Scientist: How does a nanobody grip a site that combines the exposed edge of a strand, a partly greasy helix face and an acidic side chain? That is what this bacterial RidA family protein presents.

The target: MGDTIYVAGTVGFEYDTKTISDDPAEQTRQTFRNIESALAEIGSSFSDVVRMITYYTDQNDWDAIGEVLREQLKDVRPVNAGARVGLFDPRKVEISAIAVRKSI

The starting nanobody, numbered sequentially rather than by an antibody scheme: QVQLVESGGGLVQAGGSLRLSCAASGSTGGFRRQGWYRQAPGKQRELVAVIFNGVIKAYADSVEGRSTISSDNAKNTVYLQLSSLKPEDTAVYYCNAVESKTKDSLERYDYWGQGTQVTVSS

Predicted starting complex, target first:
Amino acid sequence: MGDTIYVAGTVGFEYDTKTISDDPAEQTRQTFRNIESALAEIGSSFSDVVRMITYYTDQNDWDAIGEVLREQLKDVRPVNAGARVGLFDPRKVEISAIAVRKSI
Amino acid sequence: QVQLVESGGGLVQAGGSLRLSCAASGSTGGFRRQGWYRQAPGKQRELVAVIFNGVIKAYADSVEGRSTISSDNAKNTVYLQLSSLKPEDTAVYYCNAVESKTKDSLERYDYWGQGTQVTVSS
């Protein structure tokens, strides 16, 4: 059994430019990049992710967010859920994930 | 060159709490990853918690729900708050950090502290 890792809620901030898009689709794409980068640093990858929860604030954003989710998860099939929540501006999307790393 | 100094370890009763600190000196470009690992006698070093770019947090299953990692850039310090401590948490806790890449370098340097002992008694 490999190590189970809990990635806490992650938002779509671009850390090199210190910016966040006002487009919920782009926030979602950046969130995936952030999670992928973090997992790679600890010897994991999105292929290890077994569970995701996508939090979002505005029902009108969900179609755009969902399109990105389908695109990003087409090769990885975690158990996935969405929940409408309150997030502090300017955050429109937050994703948490559970990964199971392979044992060394 | 970067030096990491852990503090906050010690002896604590089961059910108690500790806050570990890791102060960094000598960084020129900040850290992309900072974290805590631990090693109990006779066991391999294991991940406890990591923070990426000061904001993205990941936790091992063994401490999820009872630990919080955070950073204070003004003090160049990363913290690990542990609560509901169990005898199984007894270990040497090591601070780890990886410097951010610069535009002029592709090398990443991985730094470790000397460790701080945490002992949880029943």
């Amino acid at each position: 059994m490999g190590d189970t890792i809990y990635v806490a809620g992650t938002v779509g901030f671009e850390y090199d430019t210190k910016t966040i898009s006002d487009d919920p689709a782009e926030q979602t794409r950046q969130t995936f990049r952030n999670i992928e980068s973090a997992l790679a640093e600890i010897g994991s990858s999105f292929s290890d992710v077994v569970r995701m929860i996508t939090y979002y604030t505005d029902q009108n954003d969900w179609d755009a967010i969902g399109e990105v989710l389908r695109e990003q998860l087409k090769d990885v099939r975690p158990v996935n859920a969405g929940a409408r929540v309150g997030l502090f501006d300017p955050r429109k999307v937050e994703i948490s994930a559970i990964a199971v790393r392979k044992s060394i | 060159q970067v030096q990491l100094v852990e503090s906050g370890g010690g002896l604590v009763q089961a059910g108690g709490s500790l806050r570990l600190s890791c102060a960094a000196s000598g960084s020129t470009g900040g850290f992309r990853r900072q974290g805590w690992y631990r090693q109990a006698p006779g066991k391999q070093r294991e991940l406890v918690a990591v923070i990426f770019n000061g904001v993205i947090k990941a936790y091992a299953d063994s401490v999820e729900g009872r630990s919080t990692i955070s950073s204070d850039n003004a003090k160049n310090t990363v913290y690990l708050q542990l609560s509901s401590l169990k005898p199984e948490d007894t270990a040497v806790y090591y601070c780890n950090a990886v410097e951010s890449k610069t535009k002029d370098s592709l090398e990443r340097y991985d730094y470790w502290g000397q460790g701080t002992q945490v002992t949880v008694s029943s």

Colleague: All the structures and outcomes here are computed by a model, and none is measured. At the start, the binder's Lys57, Tyr59 and Asp61 form backbone hydrogen bonds with the target's Ala8, Tyr6 and Thr4, respectively. The binder's Arg32, Arg33 and Arg108 each make a salt bridge to Glu41 on the target's helix.

Scientist: What does F52Y do in CDR2?

Colleague: It brings a large predicted loss. The binder's Phe52 rests against the target's Ala38 and Glu41, whereas tyrosine leaves the model unable to place the nanobody reliably. The added hydroxyl may lack room or a polar partner.

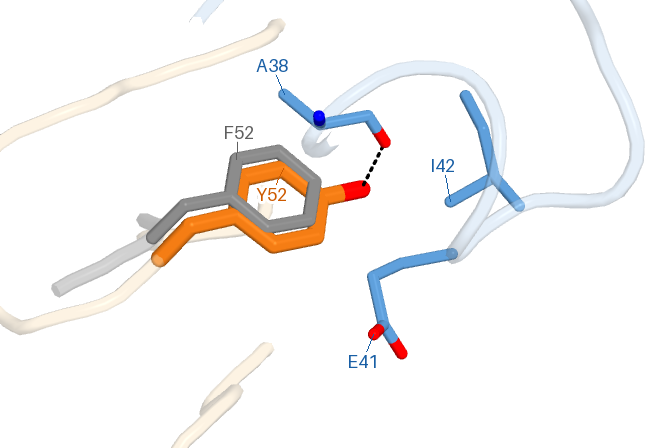
F52Y near the target's Ala38, Glu41 and Ile42, with the old side chain gray, the new one orange and target residues blue. These views use one predicted model apiece and draw its polar contacts as dashes; some don't hold up in repeat predictions, and the text doesn't count them.

Scientist: And F52L?

Colleague: That is predicted to be damaging. Leucine reaches the same two target residues, but perhaps covers the helix less well than a flat ring.

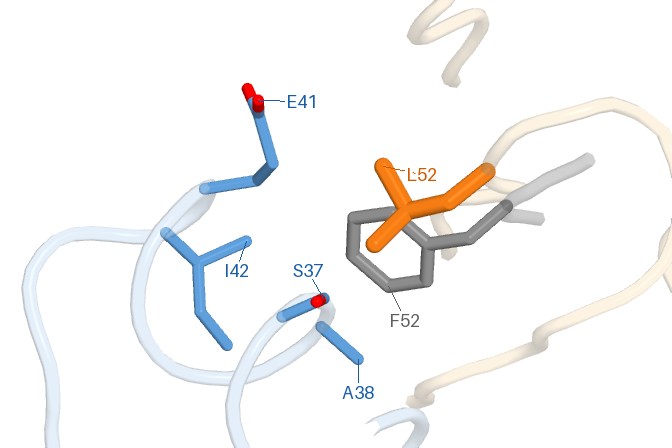
F52L beside the target's Ser37, Ala38, Glu41 and Ile42.

Scientist: What about R108N, in CDR3?

Colleague: It is predicted to be tolerated, with no real change, so the starting design stays. Asparagine gives up the salt bridge to the target's Glu41 and finds no lasting contact. The other two arginines may supply enough charge.

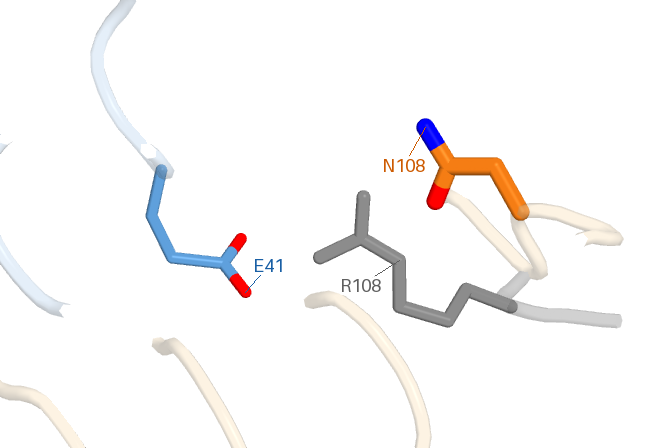
R108N and the target's Glu41.

Scientist: How does R32Y fare in CDR1?

Colleague: It is a predicted loss. Tyrosine still lies against the target's Glu41, but a hydrogen bond replaces the salt bridge. Positive charge seems more useful here than at binder position 108.

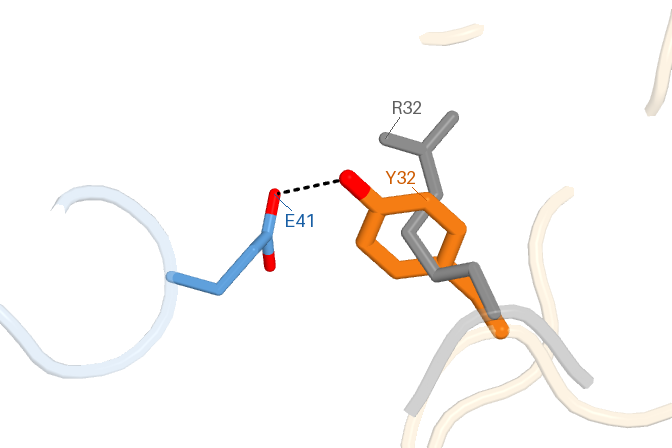
R32Y next to the target's Glu41.

Scientist: Back in CDR2, what happens with I56T?

Colleague: The prediction is neutral, and isoleucine stays. It touches the target's Thr10, Tyr15 and Asn34, while threonine touches Thr10 and Ala38. A smaller branched side chain can apparently settle differently at little cost.

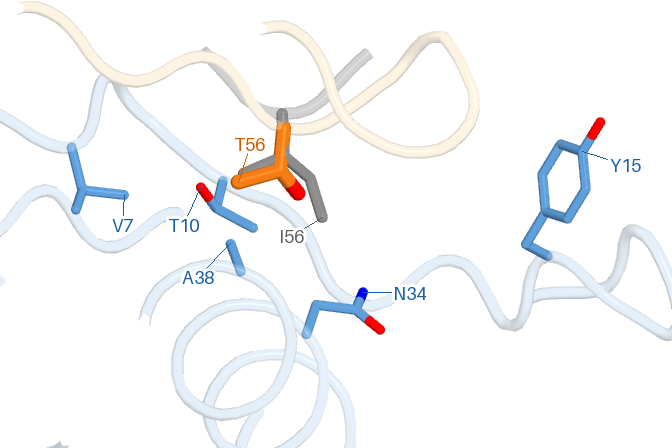
I56T among the target's Val7, Thr10, Tyr15, Asn34 and Ala38.

Scientist: Suppose we combine F52D+N53S+R108K?

Colleague: The predicted loss is large, with no dependable binding arrangement. The original residues meet the target's helix, its Tyr15 and its Glu41, respectively. Aspartate at binder position 52 could repel Glu41, but the three effects cannot be separated.

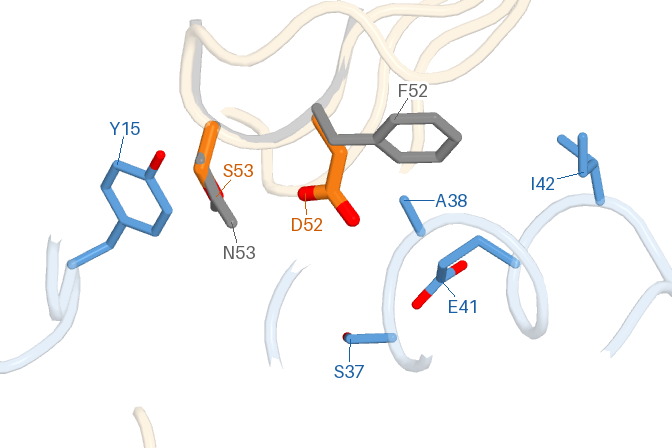
F52D and N53S, with the variant laid onto the earlier design's pose, near the target's Tyr15, Ala38 and Glu41.

Scientist: What of Y59M, in CDR2?

Colleague: It is predicted to be severely damaging. The binder's Tyr59 bonds to the target's Tyr6 through the backbone, yet with methionine the model finds no convincing complex. Methionine has the same backbone groups, so that contact doesn't explain the result.

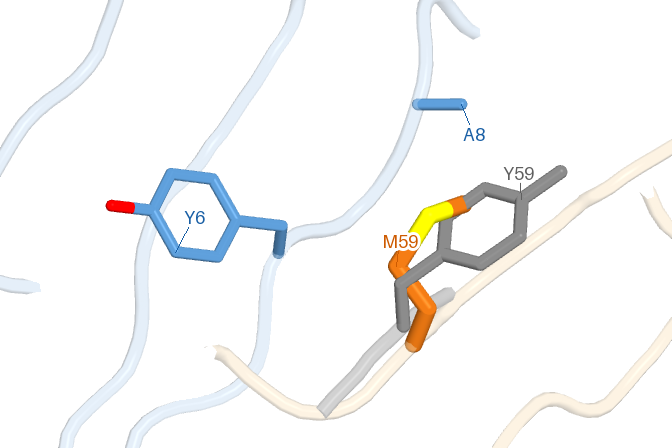
Y59M beside the target's Tyr6 and Ala8.

Scientist: And R33K, in CDR1?

Colleague: A predicted gain, which makes this the best design so far. Arginine has a salt bridge to the target's Glu41 and a hydrogen bond to its backbone, while lysine only grazes Glu41 and Ile42. Relief of crowding is possible, but the contacts offer no clear reason.

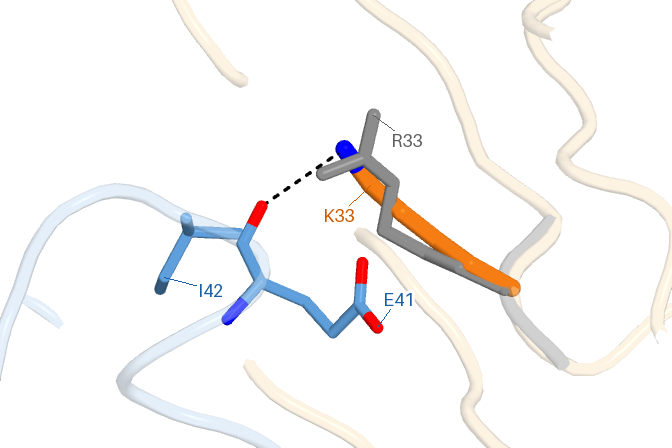
R33K near the target's Glu41 and Ile42.

Scientist: With Lys33 carried forward, what does I56W do?

Colleague: It causes a large predicted loss. Isoleucine fits among the target's Thr10, Tyr15 and Asn34, but tryptophan yields no trustworthy placement. Since threonine is tolerated, the likely problem is bulk.

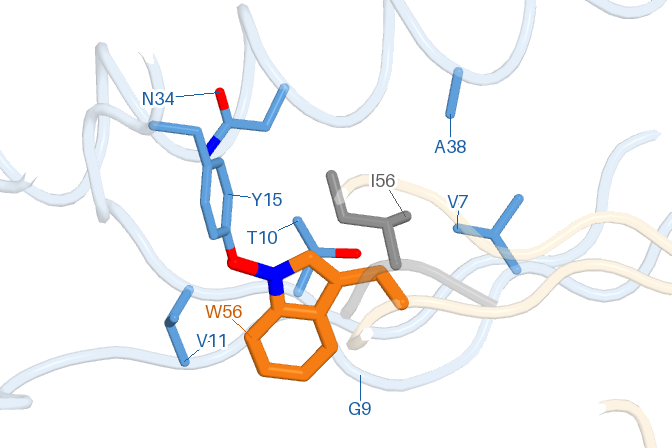
I56W amid the target's Val7, Thr10, Tyr15, Asn34 and Ala38.

Scientist: How about Y59Q?

Colleague: Glutamine is predicted to be damaging. The backbone bond to the target's Tyr6 survives, and the binder's Val50 even picks up the target's Ile42. Neither accounts for the loss.

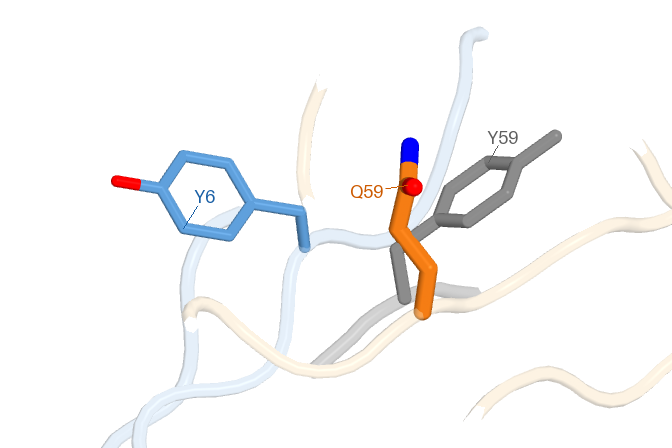
Y59Q and the target's Tyr6.

Scientist: And Y59I?

Colleague: It too is a predicted loss. The backbone bond persists, but the binder's Ala58 comes away from the target's Val7. Perhaps the tyrosine ring holds this stretch of CDR2 in a shape suited to pairing.

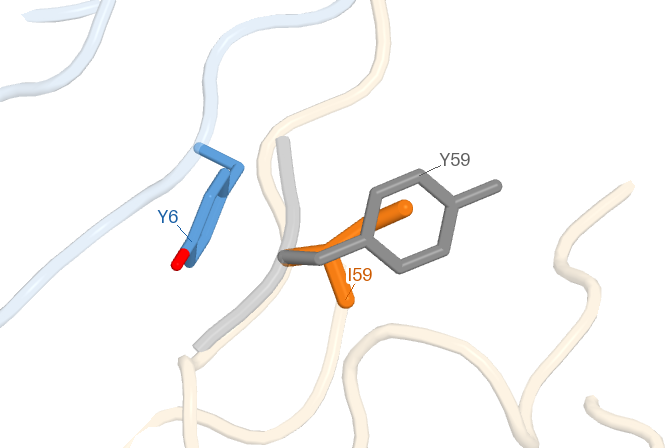
Y59I alongside the target's Tyr6.

Scientist: What follows from F52G?

Colleague: A large predicted loss. In the best design so far, the binder's Phe52 covers the target's Ala38, Glu41 and Ile42. Glycine removes that nonpolar surface and may loosen the loop, and the modelled complex becomes uncertain.

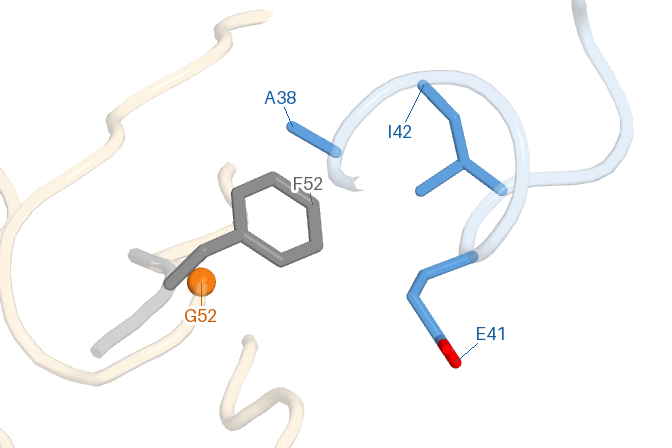
F52G facing the target's Ala38, Glu41 and Ile42.

Scientist: What about R32N+F52T+I56V together?

Colleague: That variant is predicted to be highly damaging, and its position on the target is unresolved. It removes a charge paired with the target's Glu41, takes the ring off the helix and shortens the side chain by the target's Tyr15. No single mutation can be assigned the blame.

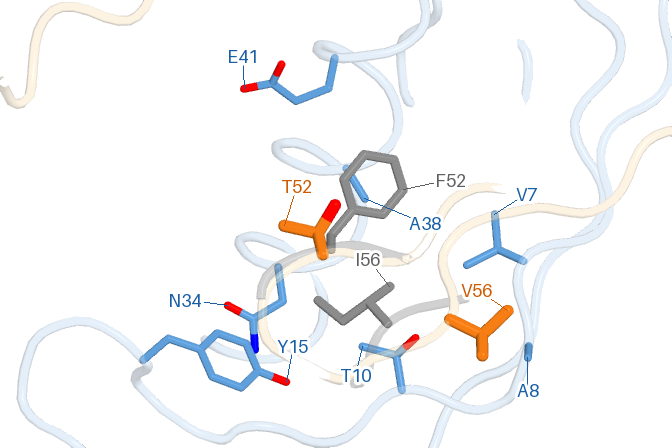
I56V and F52T, with the variant laid onto the earlier design's pose, near the target's Thr10, Tyr15, Asn34, Ala38 and Glu41.

Scientist: What does A58F do in CDR2?

Colleague: It is predicted to be advantageous, and becomes the best design so far. Alanine touches only the target's Val7. Phenylalanine reaches Ile5 and Val7 on the strand and Ala38, Leu39 and Ile42 on the helix, probably burying a hydrophobic groove that alanine leaves underfilled.

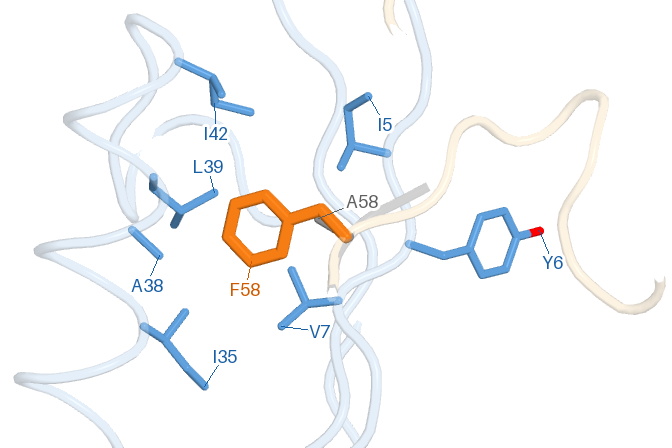
A58F among the target's Ile5, Val7, Ala38, Leu39 and Ile42.

Scientist: Keeping Phe58, what about its neighbour, with K57S?

Colleague: The result is a large predicted loss. Serine retains the backbone bond to the target's Ala8, although the binder's framework residue Leu47 loses touch with the target's Ile42. That may signal a shifted fit, but it hardly explains so big a drop.

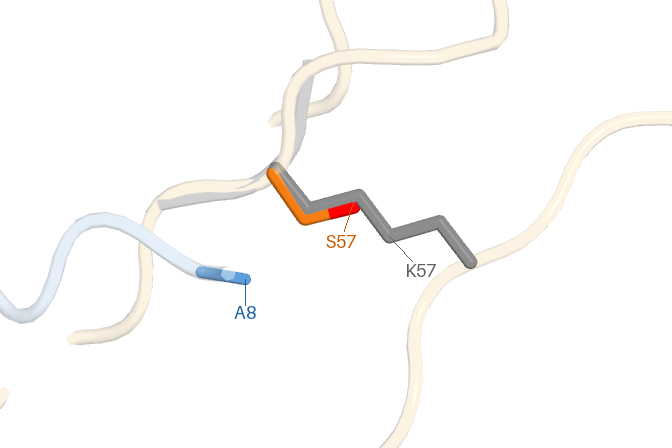
K57S and the target's Ala8.

Scientist: And R32K+I56V+F58I?

Colleague: Together they give a predicted gain and a new best design so far. Lys32 preserves the salt bridge to the target's Glu41. Val56 trades the target's Thr10 and Tyr15 for Ala38 while keeping Asn34, and the binder's Val55 also leaves Tyr15. Ile58 holds the groove, apart from Leu39. The smaller side chains may seat better, though no mutation can be credited alone.

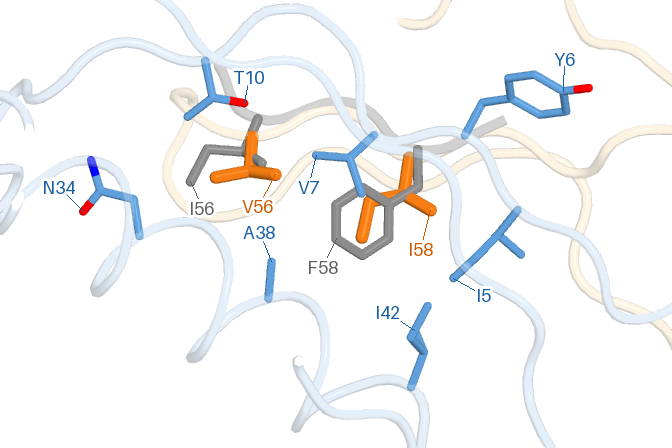
F58I and I56V near the target's Ile5, Val7, Thr10, Asn34, Ala38 and Ile42.

Scientist: From there, how does F52S+N53M+Y59L fare?

Colleague: It is predicted to be damaging. Ser52 keeps the target's Ala38 but loses Glu41, Met53 adds Asn34 to its Tyr15 contact, and Leu59 keeps the backbone bond. The binder's Lys33, Val50 and Ile58 also gain the target's Glu41, Ile42 and Leu39, respectively. These additions may not repay the loss of two rings, each costly to replace alone.

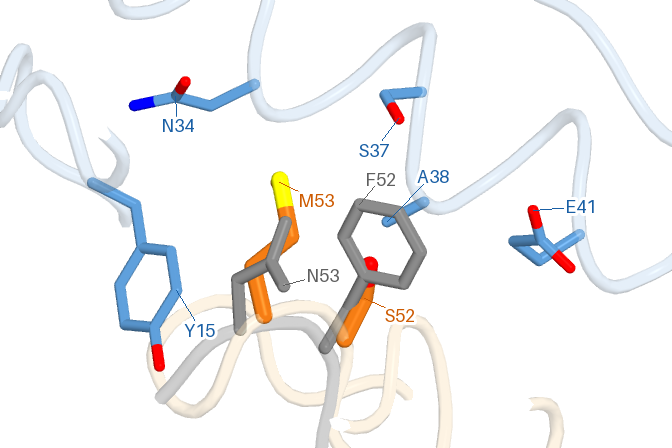
F52S and N53M beside the target's Tyr15, Asn34, Ala38 and Glu41.

Scientist: So which design is best overall?

Colleague: The one carrying R32K+R33K+I56V+A58I. It shows a large predicted gain over the start, and its interface is modelled with confidence.

Its sequence: QVQLVESGGGLVQAGGSLRLSCAASGSTGGFKKQGWYRQAPGKQRELVAVIFNGVVKIYADSVEGRSTISSDNAKNTVYLQLSSLKPEDTAVYYCNAVESKTKDSLERYDYWGQGTQVTVSS

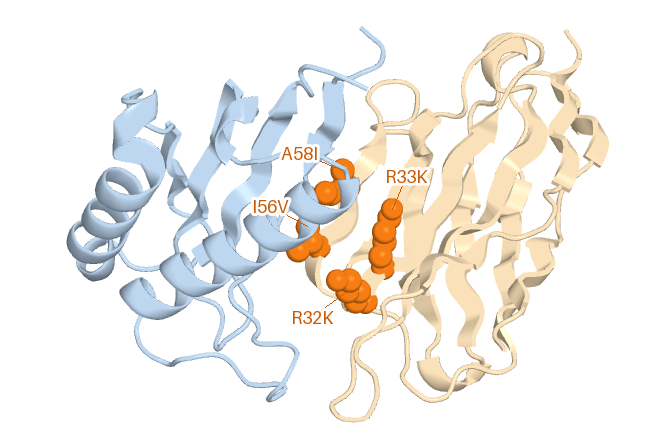
The whole final complex, with the target pale blue, the binder pale orange and side chains that differ from the start as orange spheres.

Scientist: What does this target want from a binder?

Colleague: The predictions favor backbone pairing with the target's Thr4, Tyr6 and Ala8 through the binder's Asp61, Tyr59 and Lys57, with Asp61 and Glu64 also resting on Tyr6. Beside that pairing, they favor isoleucine or phenylalanine at binder position 58 to fill the groove between strand and helix, phenylalanine at 52 against the helix, and a compact branched residue at 56. Near the target's Glu41, they prefer a positive charge at binder position 32 and lysine over arginine at 33, while the salt bridge from 108 appears dispensable. They argue against great bulk at 56, against replacing Phe52, and against treating Lys57 or Tyr59 as free to change just because their contacts run through the backbone.